Q: The target is a DUF982 domain-containing protein from Rhizobiaceae: MLINTWSRPVQIELGPSGSRSVNGPFEAMIYLTDLWPNRSGLHFIRARNACKAAVAGRKNPEDARSEFLAAAKEIQDATR

The starting nanobody, numbered sequentially along its chain, is: EVQLVESGGGLVQPGGSLRLSCAASGRTSSIIFMAWYRQAPGKGRELVAGIFGKSITNYADSVKGRFTISRDNAKNTLYLQMNSLRPEDTAVYYCVAARSVSSLGGVPREGDADYWGQGTLVTVSS

Predicted complex (target, then binder):
């Protein structure tokens, strides 16, 4: 298993449940797969693919973090 | 905060079946992992089966093909269907939940589980 945590967690907002701290690409994949409010955005698609690749060891985990951060911002912007 | 209440344990003959239930209540919205652990007499606790989010499952090798984990999201209830039971399945079964799963292999370490139920005893004996 390569590094399964990010150097800095990503904070996400999931509506009235409040914020969550996401610590790595595996946790991110759980959120993107089963708990994401909107699965149609470009950044969602990129983040899901990047996090799956990072978990499989095919992608740098910090690159997956960047994609996940964009997806998190995408859902935050959509609720404004 | 979160309360977990197990039920469904009991005495069963080898080859029999049981279904364990775990009702979760309280502030459950941030739970991303639920699982069944078990502890046989004189042994440590071990993961039996886990579910990440709503659909991503993992099983101990010793129970694959015999046990099925599932959850009813509407009822906040976790299930473990146990078939083809063997004497070595005798243990106290614990429902567990966690808000984080950043561990090696993607399965929380025993100490990473945020919440534990009281346990339900399963005895498999002829």
């Amino acid at each position: 298993m390569l590094i399964n945590t990010w150097s800095r967690p990503v904070q996400i907002e999931l509506g009235p449940s409040g914020s969550r701290s996401v610590n790595g690409p595996f946790e991110a994949m759980i959120y993107l797969t089963d708990l994401w409010p909107n699965r149609s955005g470009l950044h969602f698609i990129r983040a899901r693919n990047a996090c799956k690749a990072a978990v499989a060891g095919r992608k740098n985990p910090e690159d997956a973090r960047s994609e996940f951060l964009a997806a998190a911002k995408e859902i935050q912007d959509a609720t404004r | 905060e979160v309360q977990l209440v197990e039920s469904g344990g009991g005495l069963v003959q080898p080859g029999g079946s049981l279904r364990l239930s775990c009702a979760a209540s309280g502030r459950t919205s941030s739970i991303i992992f639920m699982a069944w652990y078990r502890q046989a007499p004189g042994k440590g606790r071990e993961l039996v089966a886990g579910i990440f989010g709503k659909s991503i499952t993992n099983y101990a090798d010793s129970v694959k093909g015999r046990f099925t984990i599932s959850r009813d999201n509407a009822k906040n209830t976790l299930y473990l269907q146990m078939n083809s039971l063997r004497p070595e399945d005798t243990a106290v079964y614990y429902c567990v939940a966690a808000r984080s799963v950043s561990s090696l292999g993607g399965v929380p370490r025993e100490g990473d589980a945020d919440y534990w139920g009281q346990g339900t005893l399963v005895t498999v004996s002829s």

A: All structures, and all verdicts on whether binding rises, falls or holds, are computed rather than measured.

Q: What does changing the binder's leucine 104 to glycine do in CDR3?

A: Predicted affinity is about level, so the starting design remains the parent. Leu104 only grazes target Asn4, and glycine grazes Leu2 and Asn4, suggesting the side chain adds little.

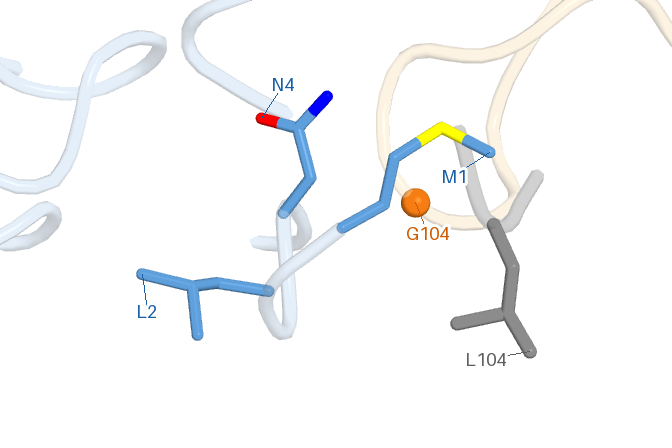
Leucine 104 (gray) to glycine (orange), with target Met1, Leu2 and Asn4 in blue. Dashes in these pictures mark polar contacts in a single prediction; the text goes by what most predictions agree on, which may be fewer bonds.

Q: What about isoleucine 32 to lysine, glycine 53 to phenylalanine and serine 102 to leucine, one in each CDR?

A: This mutant comes out far behind in the prediction, with no reliable pose. Ile32 rests against target Glu27, Ile30 and Tyr31, a partly hydrophobic patch that may suit lysine poorly, though any of the three substitutions could be responsible.

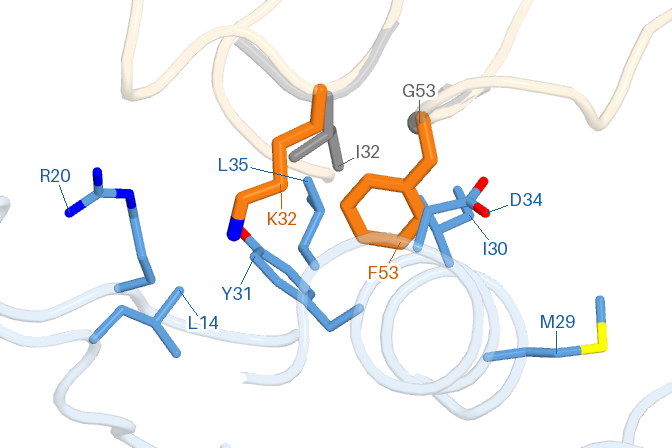
Isoleucine 32 to lysine and glycine 53 to phenylalanine, overlaid on the parent's pose near target Ile30, Tyr31 and Asp34.

Q: And lysine 54 to arginine in CDR2, with serine 103 to tyrosine in CDR3?

A: The calculation rates it about equal, and the parent stays. Tyr103 gains packing against target Phe26 and Val55, perhaps offset by lost backbone hydrogen bonds to Asp34 and Asn4. Binder Val101 also stops packing against target Glu27.

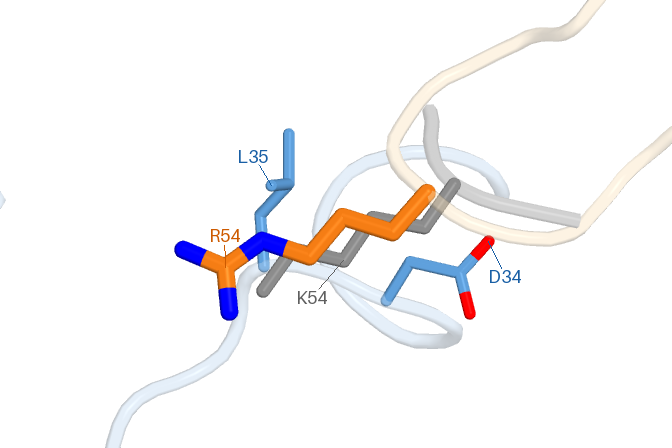
Lysine 54 to arginine, beside target Asp34 and Leu35.

Q: How does serine 55 to leucine fare in CDR2?

A: Predicted affinity decreases. Ser55 hydrogen-bonds to target Asp34 through both backbone and side chain. The mutant's pose is uncertain, but losing the hydroxyl is a likely cost.

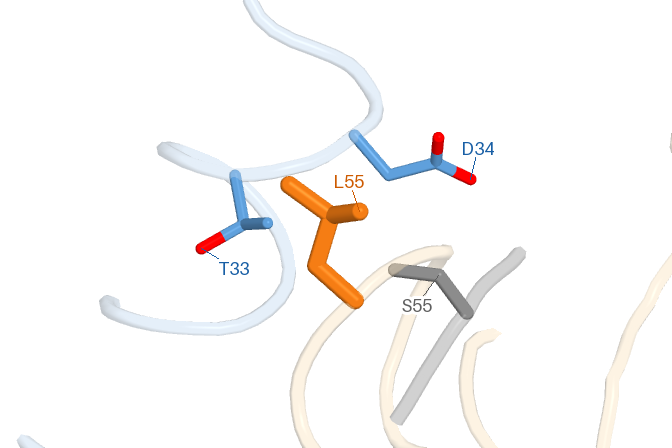
Serine 55 to leucine, beside target Thr33 and Asp34.

Q: Suppose isoleucine 32 to lysine comes with serine 103 to leucine and glycine 106 to threonine?

A: The calculation strongly disfavors this mutant and cannot place it confidently. In the parent, Ser103 has a backbone hydrogen bond to target Asn4, and Gly106 brushes Phe26. Lys32 is again a suspect, without being isolated.

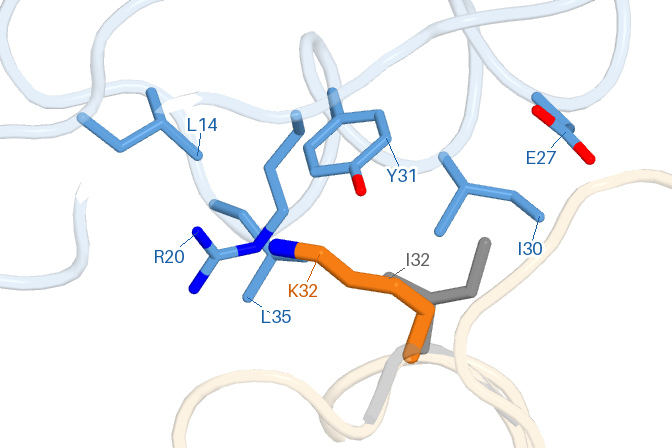
Isoleucine 32 to lysine, overlaid on the parent's pose near target Glu27, Ile30 and Tyr31.

Q: What of lysine 54 to tyrosine with valine 101 to asparagine?

A: It is expected to be a weaker binder, and its pose is unresolved. Val101 in CDR3 lies against target Phe26 and Glu27, where polar asparagine may replace a hydrophobic contact poorly.

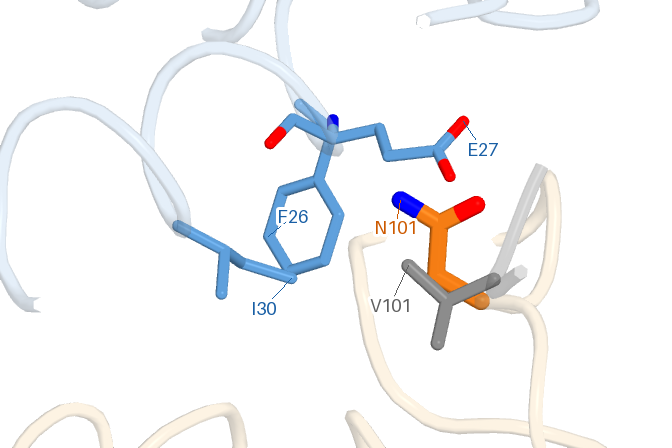
Valine 101 to asparagine, with target Phe26, Glu27 and Ile30.

Q: And serine 30 to arginine in CDR1, plus leucine 104 to glycine and glycine 105 to asparagine?

A: This mutant comes out ahead in the prediction and becomes the parent. Arg30 keeps serine's packing against target Arg20 and reaches the backbone of Ser17 and Ser19, adding hydrogen bonds that may outweigh the nearby like charge. Gly104 gains a backbone hydrogen bond to target Asn4, while Asn105 makes no lasting contact.

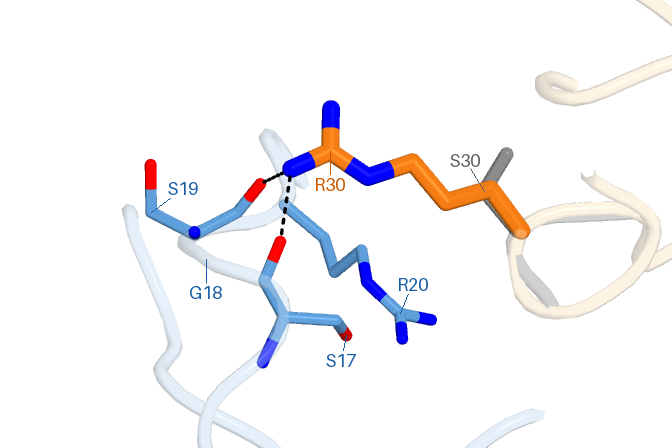
Serine 30 to arginine, with target Ser17, Gly18, Ser19 and Arg20.

Q: What happens with phenylalanine 52 to valine and glycine 53 to histidine in CDR2?

A: Predicted affinity decreases sharply, leaving no dependable pose. Phe52 covers target Phe26 and Ile30. Valine may be too small for that role, and histidine may crowd the space near target Ile30 and Asp34.

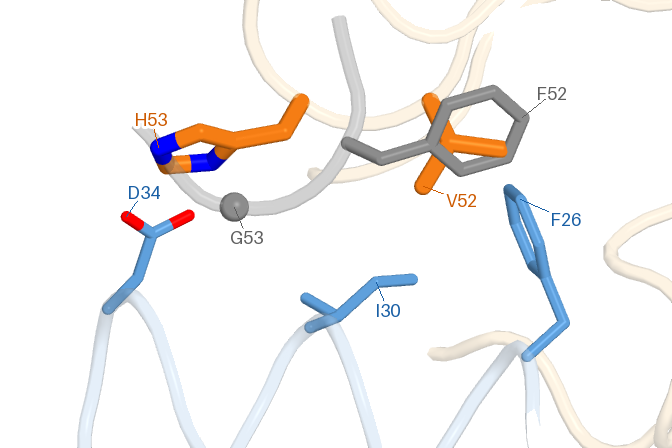
Phenylalanine 52 to valine and glycine 53 to histidine, with target Phe26, Ile30 and Asp34.

Q: How about serine 29 to glutamate, isoleucine 56 to valine and arginine 99 to phenylalanine, one per CDR?

A: The mutant is inferior by the score. Glu29 merely keeps the backbone hydrogen bond to target Arg20, and position 99 stays peripheral. The shorter Val56 loses isoleucine's packing against target Thr33, a plausible cause.

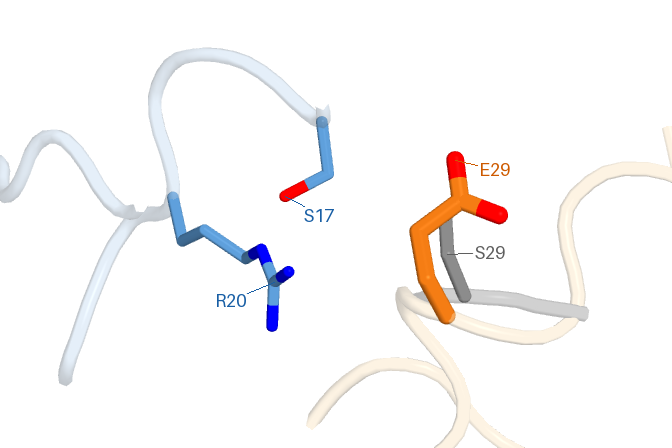
Serine 29 to glutamate, beside target Ser17 and Arg20.

Q: And isoleucine 56 to asparagine with serine 103 to methionine?

A: It falls far behind in the prediction, and its contacts cannot be read reliably. Asparagine may forfeit the nonpolar contact with target Thr33, while methionine adds bulk where Ser103 now skims target Phe26.

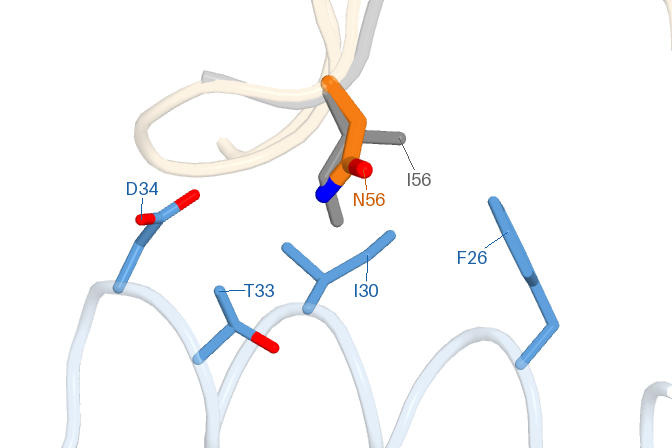
Isoleucine 56 to asparagine, overlaid on the parent's pose near target Ile30 and Thr33.

Q: What do serine 55 to asparagine and glycine 106 to phenylalanine do?

A: A much weaker binder is expected, with no settled pose. Asparagine may not reproduce serine's hydrogen bonds to target Asp34, and phenylalanine may not fit beside target Phe26.

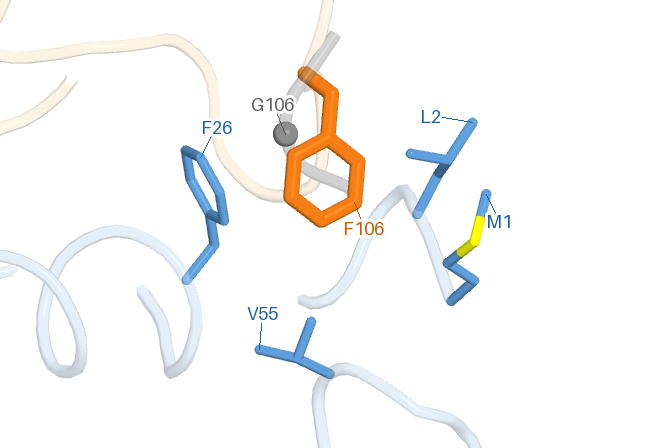
Glycine 106 to phenylalanine, with target Leu2, Phe26 and Val55.

Q: And glycine 53 to arginine with lysine 54 to asparagine?

A: The pair is far inferior by the score, its placement uncertain. Gly53 sits close to target Ile30 and Asp34, so a long side chain could disturb the neighboring binder residues that hold Asp34.

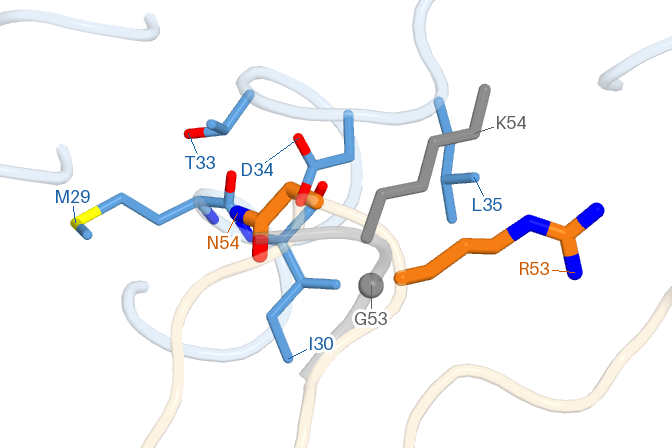
Glycine 53 to arginine and lysine 54 to asparagine, overlaid on the parent's pose near target Ile30 and Asp34.

Q: What if glycine 53 to arginine accompanies serine 100 to isoleucine in CDR3?

A: This too is heavily disfavored by the calculation and lacks a trustworthy pose. Ser100 only brushes target Glu27 in this parent. Every mutant replacing Gly53 fares badly, suggesting limited room, although each carries other substitutions.

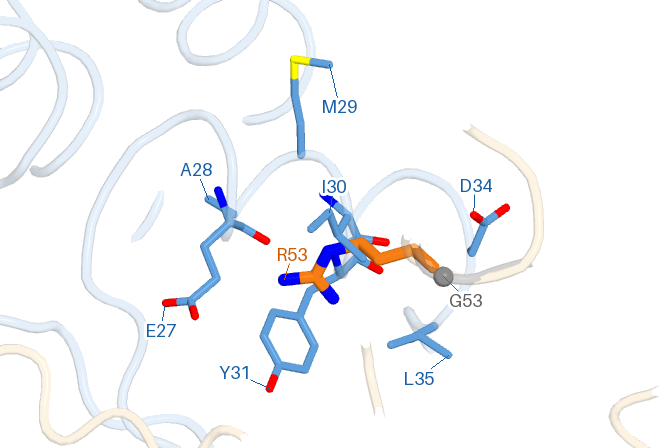
Glycine 53 to arginine, overlaid on the parent's pose near target Ile30, Tyr31 and Asp34.

Q: How does lysine 54 to tyrosine do alone?

A: Predicted affinity increases, making this the parent. Tyr54 keeps the backbone hydrogen bond and packing with target Asp34 and adds Leu35, whose hydrophobic side chain probably suits the ring. That points to Asn101 as the liability in the earlier pairing, though the parent has since changed.

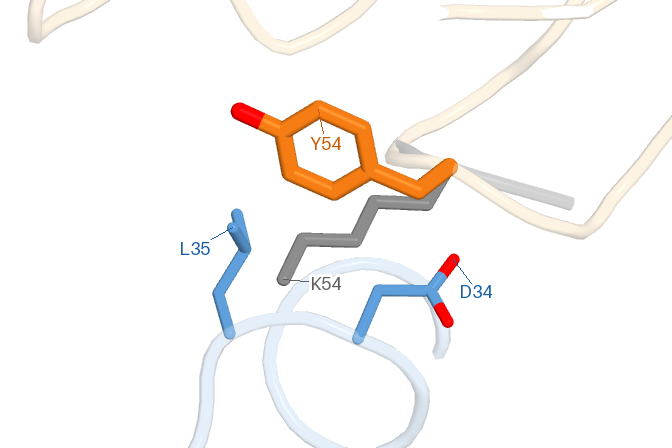
Lysine 54 to tyrosine, beside target Asp34 and Leu35.

Q: What about serine 29 to aspartate with serine 100 to arginine?

A: The calculation favors the pair, and both carry forward. Where the serines made only glancing contact, Asp29 forms a salt bridge and backbone hydrogen bond with target Arg20 and a hydrogen bond to Ser17. Arg100 forms a salt bridge with target Glu27 and hydrogen-bonds to Asn23 and the Ser21 backbone. Binder Ile32 also gains target Leu35. Matching charges probably helps, though neither substitution is isolated.

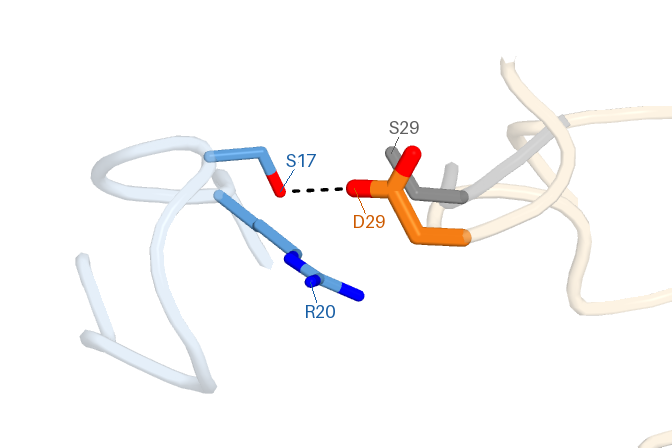
Serine 29 to aspartate, beside target Ser17 and Arg20.

Q: And aspartate 29 to phenylalanine with glycine 104 to serine?

A: This mutant comes out behind in the prediction. Phe29 leans on target Ser17 but gives up the salt bridge and hydrogen bonds. Ser104's packing against target Asn4 apparently does not compensate.

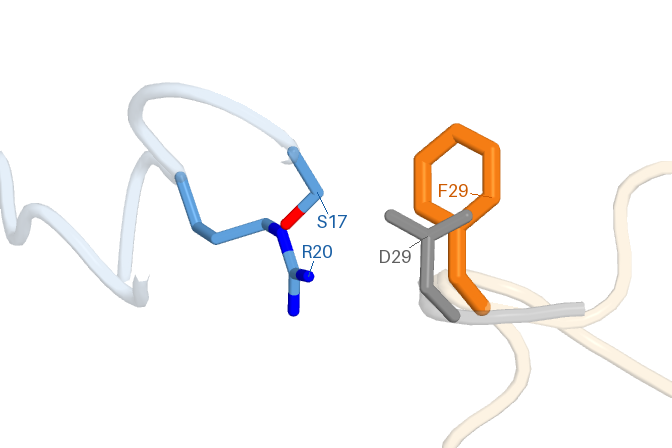
Aspartate 29 to phenylalanine, beside target Ser17 and Arg20.

Q: What follows from arginine 27 to tyrosine in CDR1 and glycine 104 to leucine?

A: Predicted affinity decreases, which the contacts do not explain. Binder position 27 has no stable contact either way, while Leu104 packs against target Asn4 and Ser103 against target Phe26.

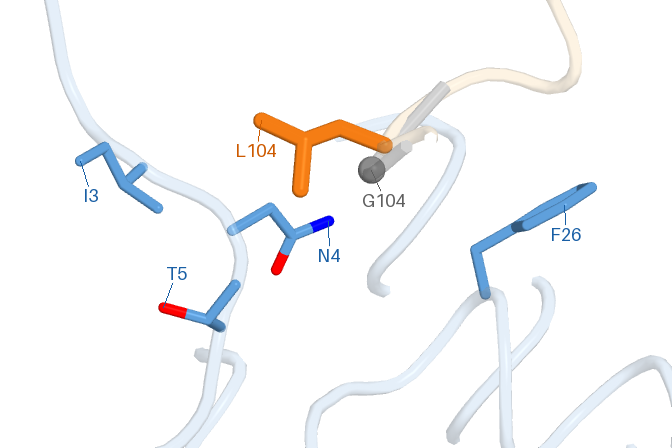
Glycine 104 to leucine, with target Ile3, Asn4 and Phe26.

Q: And serine 102 to tyrosine with glycine 111 to serine, both in CDR3?

A: The mutant is superior by the score and becomes the parent. Neither position held a steady contact just beforehand, and now Tyr102 only grazes target Leu2 and Asn23. Binder Val101 gains a backbone hydrogen bond to target Asn23, while Ile32 loses Leu35. The benefit may be indirect, through loop shape.

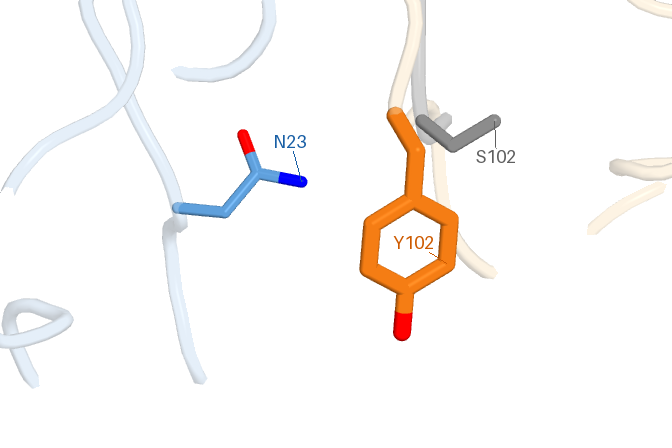
Serine 102 to tyrosine, beside target Asn23.

Q: Which design is best overall?

A: This latest parent, which has a confidently modelled interface and is expected to be a far stronger binder than the start: EVQLVESGGGLVQPGGSLRLSCAASGRTDRIIFMAWYRQAPGKGRELVAGIFGYSITNYADSVKGRFTISRDNAKNTLYLQMNSLRPEDTAVYYCVAARRVYSGNGVPRESDADYWGQGTLVTVSS

It carries Asp29, Arg30, Tyr54, Arg100, Tyr102, Gly104, Asn105 and Ser111.

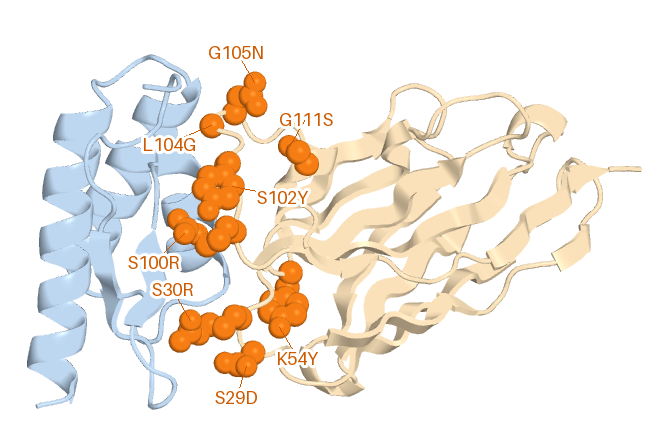
The final complex, with the target pale blue, the binder pale orange and substituted side chains as orange spheres.

Q: What does this target want from a binder?

A: The predictions favor a hydrophobic center, with binder Ile32, Phe52 and Val101 covering target Phe26, Ile30 and Tyr31, and Ile56 against Thr33. Target Asp34 suits the small hydroxyl side chain of Ser55, with aromatic Tyr54 extending to Leu35.

Around that center, they favor long, positive side chains: Arg30 reaching the target backbone at Ser17 and Ser19, and Arg100 pairing with Glu27. Asp29 also belongs to a favored mutant, though its salt bridge is not among the final model's contacts.

They disfavor leucine at binder position 55 and, on evidence from combined substitutions, bulk at 53, lysine at 32, and smaller or more polar replacements at 52, 56 and 101.